Exploring a minibinder against a high-potential iron-sulfur protein

The starting design is a 78-residue helical minibinder that lays its first two helices against a bacterial high-potential iron-sulfur protein, covering a short helix and several loops.

Target sequence: MTKHTADTNRRRFIKLTVTGLAAAPLANAMFSGSAEAADMVSESEPTAVALKYKMDATKAPERKDKSAFCNNCSLYTGKPGDANGPCTVFGGKLVSSKGWCASWVKKA

Starting binder: PEEQLLQPMANLIRNPQPSPSYPRAIWNIYEFNKDDYSKRELIRIIRRAIRIARRQPKSKKRRRILRTLRKMLRDVLQ

This is the structural model for those sequences.
């Protein structure tokens, strides 16, 4: 009974989530009434996909060095302690300091 | 489709960092994507990147970047 109901609900939620999430991100962006996140790199934009960029480095399957993060990358120009900072490979757009991408190069 | 790969390479070429391993960032872009693009597309992208690099001021950084881009082109053509 409980097992049967839970299994069915999982499948329906996954399907609805895909449809609903596409609309919700745009609507929720307006809650940032100040709307100042214009230069943040999206994981889904074509350049980010090409670079295998993830905002959370632990979610990047292509990442081999578990110590590699944007905040210790030569291309990252954010300040210590910043949650986000500019990245050269993205033309100065903001990346997550705890992210990673395929162009990661250890800061000298 | 070509622009999404070329643009990050161009950003690195136009804004070189002092690290001697900096050309590896360009190589990694190619390495992680070479199986997702056709040989013809890759050749065109790399040749465009070389043209951009040749227009930069002469420097050791520029020379290292050009060496890496030419290595990429050889890798595609083999």
């Amino acid at each position: 009974m409980t097992k049967h109901t839970a299994d069915t609900n999982r499948r329906r939620f996954i399907k609805l989530t895909v449809t609903g999430l596409a609309a919700a991100p745009l609507a929720n962006a307006m809650f940032s009434g100040s709307a100042e996140a214009a230069d943040m790199v999206s994981e889904s934009e074509p350049t980010a996909v090409a670079l295998k960029y993830k905002m959370d480095a632990t979610k990047a399957p292509e990442r081999k060095d578990k110590s590699a993060f944007c905040n210790n990358c030569s291309l990252y120009t954010g300040k210590p302690g910043d949650a986000n900072g500019p990245c050269t490979v993205f033309g100065g757009k903001l990346v997550s300091s705890k992210g990673w991408c395929a162009s990661w190069v250890k800061k000298a | 489709p070509e622009e999404q790969l070329l643009q990050p390479m161009a950003n690195l070429i136009r804004n070189p960092q002092p690290s001697p391993s900096y050309p590896r960032a360009i190589w990694n872009i190619y390495e992680f994507n070479k199986d997702d693009y056709s040989k013809r597309e890759l050749i065109r992208i790399i040749r465009r990147a070389i043209r951009i690099a040749r227009r930069q001021p002469k420097s050791k950084k520029r020379r290292r970047i050009l060496r890496t881009l030419r290595k990429m082109l050889r890798d595609v053509l083999q």

On the binder's first helix, Gln4 and Pro8 meet the target's helix, Leu12 rests against target Leu75 and Val89, and Asn11 hydrogen bonds to the backbone of that valine. On the second helix, Ile29 covers target Leu51, Asn28 and Asn33 hydrogen bond to the target's backbone, and Asp36 forms a salt bridge with target Lys52. All structures and binding effects here are computed, and confirming them would take experiments.

What does Ser21→Lys do on the binder's second helix? Result: predicted binding is essentially unchanged. The serine only grazes target Val105, and the longer, charged lysine does no more. The starting design stays.

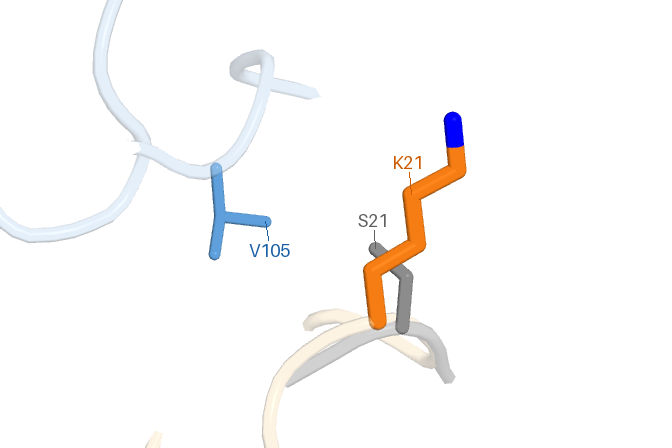
Ser21→Lys beside target Val105, with the old side chain in gray, the new one in orange and the target in blue. Dashes in these pictures mark polar contacts in a single prediction; the text counts only contacts that most of the models share.

How does Asn28→Asp/Ile29→Leu fare, further along that helix? Result: the mutant is predicted to bind far worse than the starting design. Asn28 normally bonds to the backbone of target Ala102 while Ile29 lies against target Leu51, but the mutant cannot be placed reliably. Losing the amide's hydrogen bond donor could be responsible, as could reshaping the hydrophobic side chain.

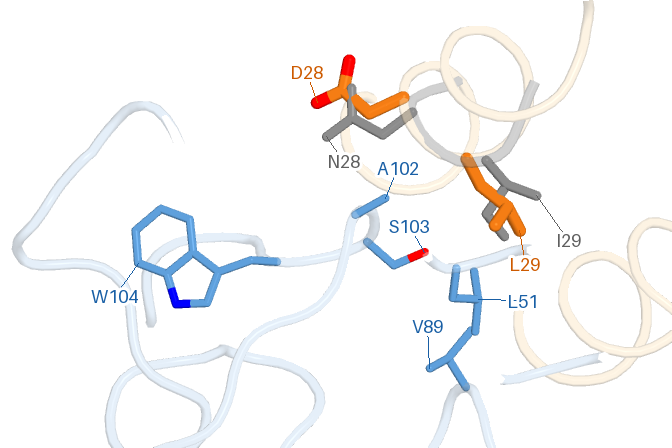
Asn28→Asp/Ile29→Leu overlaid on the earlier pose, near target Leu51 and Ala102.

What about Leu5→Gly/Ala25→Val, one swap in each contacting helix? Result: the pair is predicted to weaken binding greatly and is dropped. Leu5 only brushes target Ala50, whereas Ala25 sits against target Ser103. With both changed, no dependable binding arrangement emerges. Glycine may loosen the first helix, or valine may crowd the target.

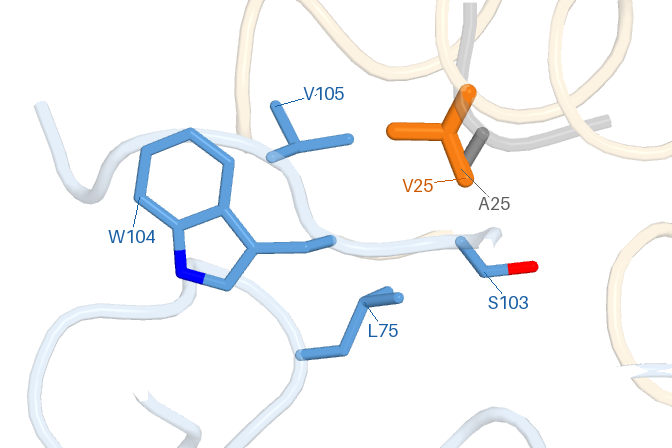
Ala25→Val overlaid on the earlier pose, near target Leu75 and Ser103.

What happens with Ser21→Ala? Result: this mutant is predicted to bind much more tightly and becomes the best design so far. Alanine settles against target Val105, which serine scarcely reaches. Binder Leu12 and Tyr22 gain contact with target Thr88, and Gln4 with target Ala50, although Asn28 loses its bond to target Ala102. A small, nonpolar, helix-favoring residue probably helps the whole binder seat better.

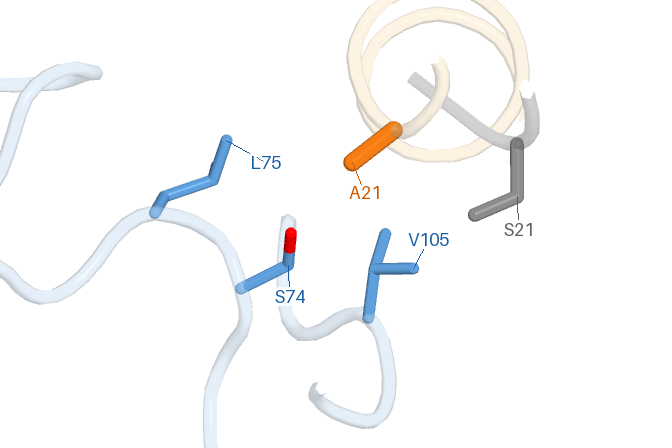
Ser21→Ala near target Ser74, Leu75 and Val105, with the earlier binder overlaid on the mutant's pose.

How does the second helix take Ile29→Phe? Result: the mutant scores far below the best design so far. Isoleucine fits against target Leu51 and Ser103, while the phenylalanine version finds no convincing way to dock. The ring is hydrophobic too, but likely too bulky for this space.

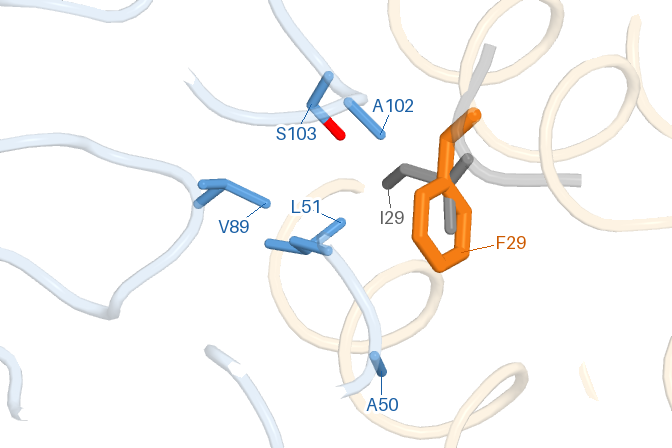
Ile29→Phe with target Leu51, Val89 and Ser103.

What does Leu5→Tyr do on the first helix? Result: the modelled interface deteriorates sharply, and the swap is set aside. Leucine makes only glancing contact with target Ala50, and tyrosine makes no lasting contact at all. That small difference does not explain so large a loss.

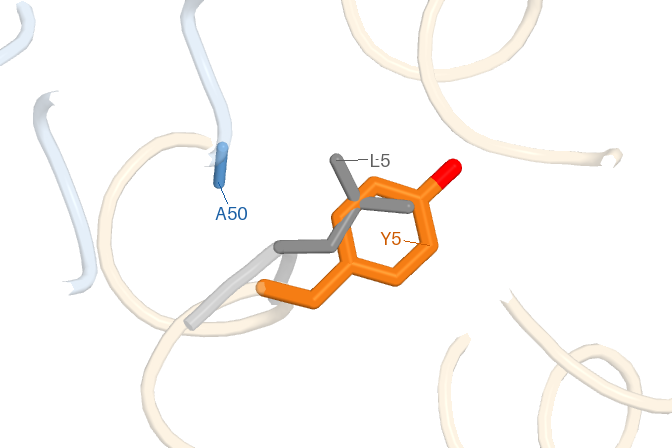
Leu5→Tyr with target Ala50.

And Ile29→Val? Result: this mutant is predicted to bind much more weakly than the best design so far. Valine, one carbon smaller, keeps target Leu51 but no longer reaches Ser103. Some contacts appear elsewhere, but binder Ala21 leaves target Val105 and Leu12 leaves target Thr88. Taken with the phenylalanine mutant, this suggests a site closely matched to isoleucine's shape.

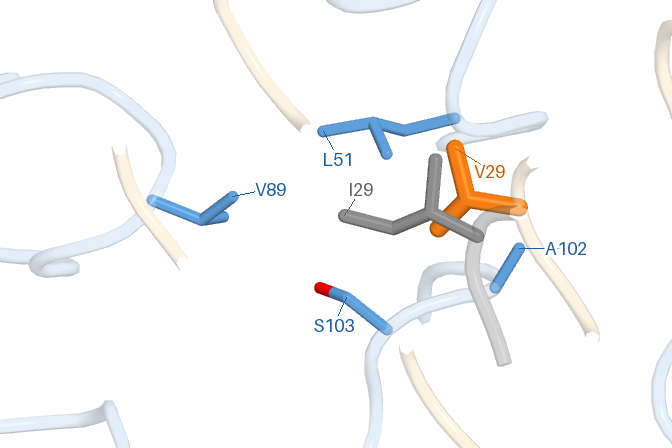
Ile29→Val with target Leu51, Ala102 and Ser103.

What comes of Asn11→Leu/Asn33→Leu, on the first and second helices? Result: the swaps are predicted to weaken binding severely, so neither is kept. The asparagines hydrogen bond to the backbone of target Val89 and Ala50, respectively. Leucine side chains cannot make those bonds and merely skim the surface. Exposed backbone seems to need polar partners, though the cost of each swap cannot be separated.

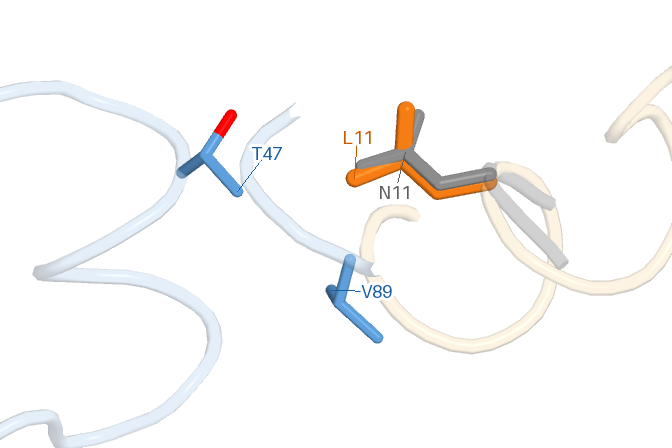
Asn11→Leu near target Thr47 and Val89, with the earlier binder overlaid on the mutant's pose.

What is the effect of Phe32→Ala on the second helix? Result: the modelled interface improves, and the swap joins Ala21 in the best design so far. Phenylalanine lies against target Glu62, Trp100 and Ala102, whereas alanine touches target Lys52. A large ring may be an awkward match for this partly charged patch, despite touching more of it.

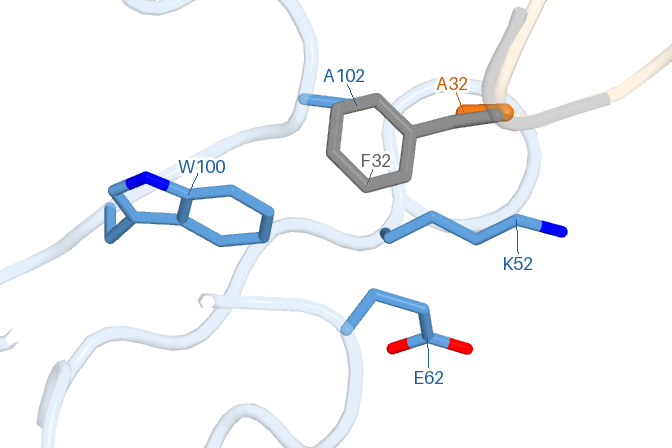
Phe32→Ala among target Lys52, Glu62, Trp100 and Ala102.

How does Ala21→Leu compare? Result: it is predicted to bind far worse, so alanine stays. Leucine keeps target Val105 and adds Ser74, while binder Ala32 loses target Lys52. Nonpolar character alone is apparently not enough at this position, and the extra bulk may shift the helix.

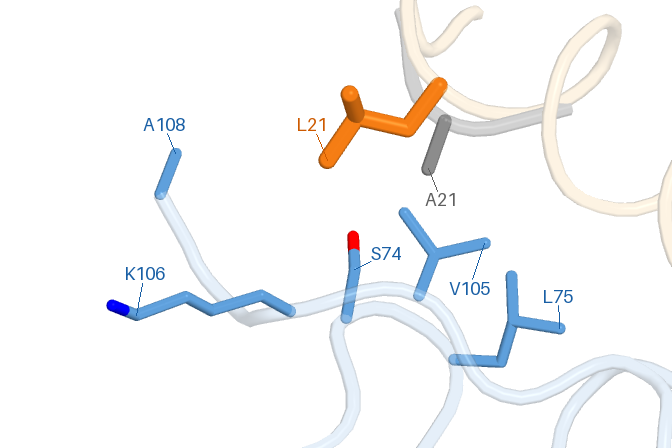
Ala21→Leu with target Ser74, Leu75 and Val105.

What follows from Leu5→Val/Ala25→Gly? Result: the pair scores below the best design so far. Valine, like leucine, only brushes target Ala50. Glycine replaces alanine's packing on target Ser103 with a backbone hydrogen bond. Despite new contacts elsewhere, binder Ala21 and Tyr22 lose target Val105 and Thr88, respectively. Both new residues are poorer helix formers, so either could contribute.

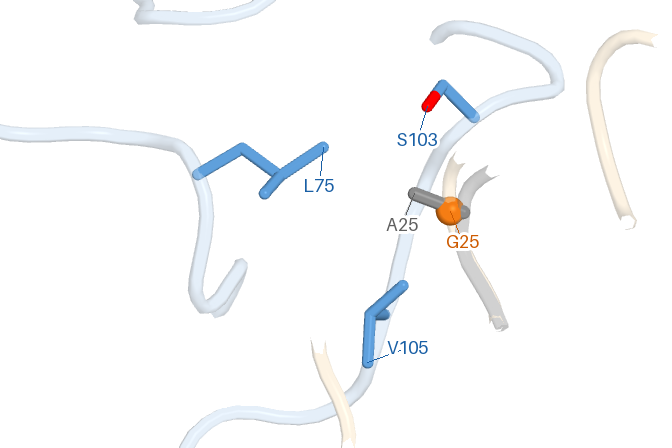
Ala25→Gly with target Leu75, Ser103 and Val105.

What about Gln17→Arg/Asp35→Tyr, in the connecting loop and second helix? Result: the mutant scores about level with the best design so far and is not carried forward. Neither original residue holds a contact with the target. Arginine just reaches target Thr77, and tyrosine finds no consistent partner.

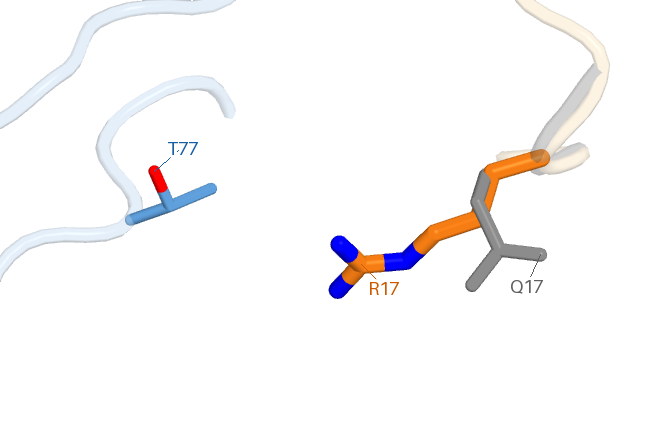
Gln17→Arg with target Thr77.

How does Ile52→Met/Lys58→Arg fare, in the binder's third helix and a loop? Result: predicted binding hardly moves, and the best design so far stands. Neither position engages the target before or after. Binder Ala32 loses its contact with target Lys52 at no evident cost.

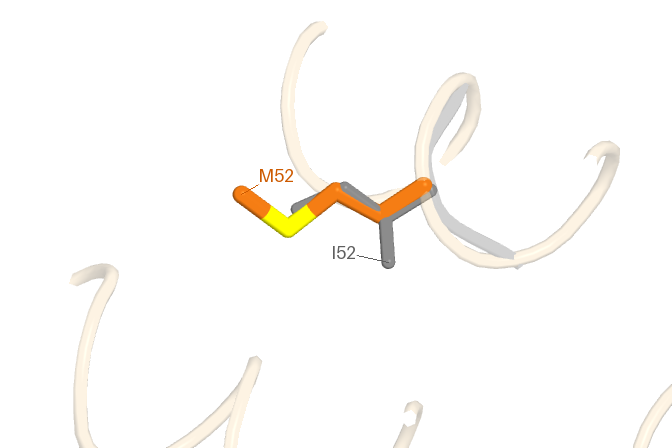
Ile52→Met in the binder, with no target residue close enough to draw.

What does Gln17→Arg do alone? Result: it is predicted to bind about equally well and is not adopted. Neither side chain keeps hold of the target. Elsewhere, binder Ala25 picks up target Leu75 while Ala32 lets go of target Lys52.

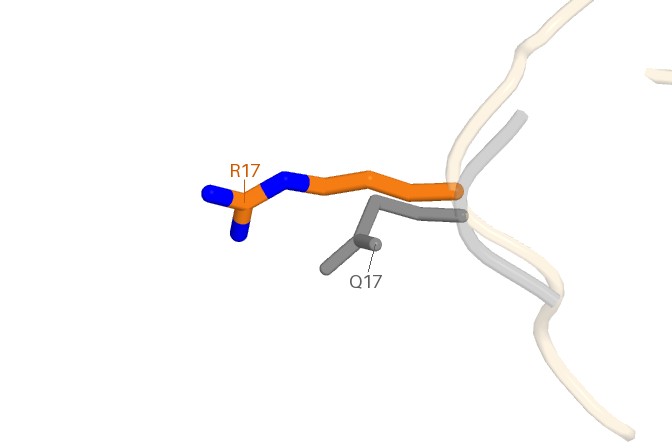
Gln17→Arg, with no target residue near enough to show.

What happens with Leu12→Lys on the first helix? Result: the mutant scores far below the best design so far. Leucine nestles among target Leu75, Thr88 and Val89, and with lysine there the binder has no well-defined placement. Burying a charge in this largely hydrophobic patch is the likely problem.

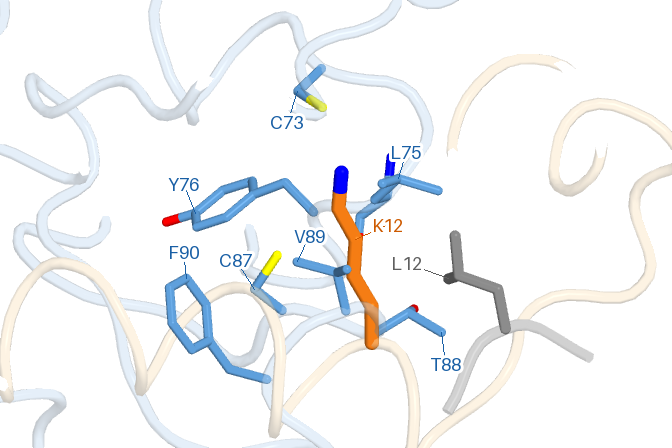
Leu12→Lys overlaid on the earlier pose, among target Leu75, Thr88, Val89 and Phe90.

What comes of Pro1→Ser/Asn15→Ala, at the binder's tip and in its connecting loop? Result: the pair is predicted to strengthen binding, and both swaps are kept. Position 1 has no stable target contact either way, and alanine grazes target Thr88 just as asparagine does. Binder Ala25 gains target Leu75 and Ala32 loses target Lys52, but the same shifts bring no benefit with Gln17→Arg. The contacts leave the gain unexplained, and neither swap can be credited alone.

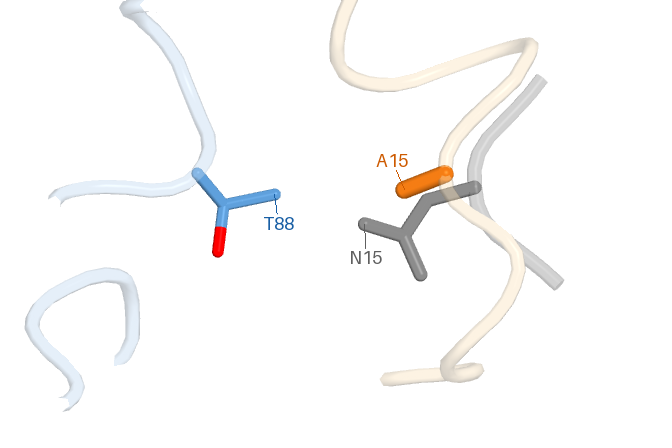
Asn15→Ala beside target Thr88.

The best design overall carries Pro1→Ser/Asn15→Ala/Ser21→Ala/Phe32→Ala. It is predicted to bind far better than the starting design, and its interface is modelled with confidence.

Final binder: SEEQLLQPMANLIRAPQPSPAYPRAIWNIYEANKDDYSKRELIRIIRRAIRIARRQPKSKKRRRILRTLRKMLRDVLQ

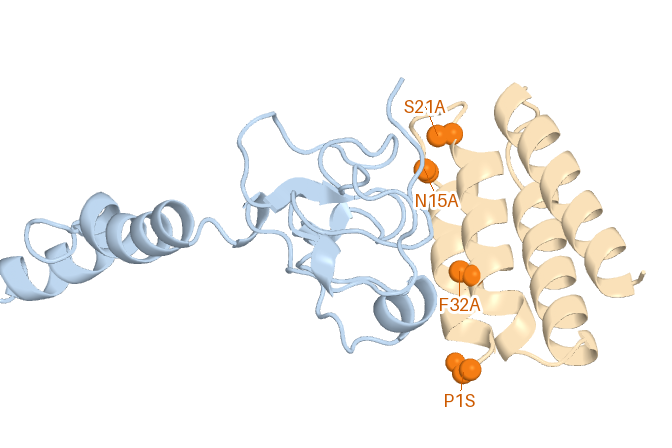
The final complex, with the target in pale blue, the binder in pale orange and the side chains that differ from the start as orange spheres.

For this target, the predictions favor a closely fitted hydrophobic center. Binder Leu12 covers target Leu75, Thr88 and Val89, and binder Ile29 spans target Leu51 and Ser103, with Gln4, Pro8, Tyr22 and Arg24 adding contacts around them. Along the second helix, alanine is favored at position 21 against target Val105, at position 32, and probably at position 25, which is changed only in paired swaps.

Polar side chains complete the modelled interface. Binder Asn11, Asn28 and Asn33 bond to the backbone of target Val89, Trp104 and Ala50, respectively, and Asp36 pairs with target Lys52. The predictions argue against a charge at binder position 12, a larger or smaller residue at 29, leucine at 21, or leucines at both 11 and 33. They also favor keeping Leu5, since every mutant that changes it scores worse, light as its contact is.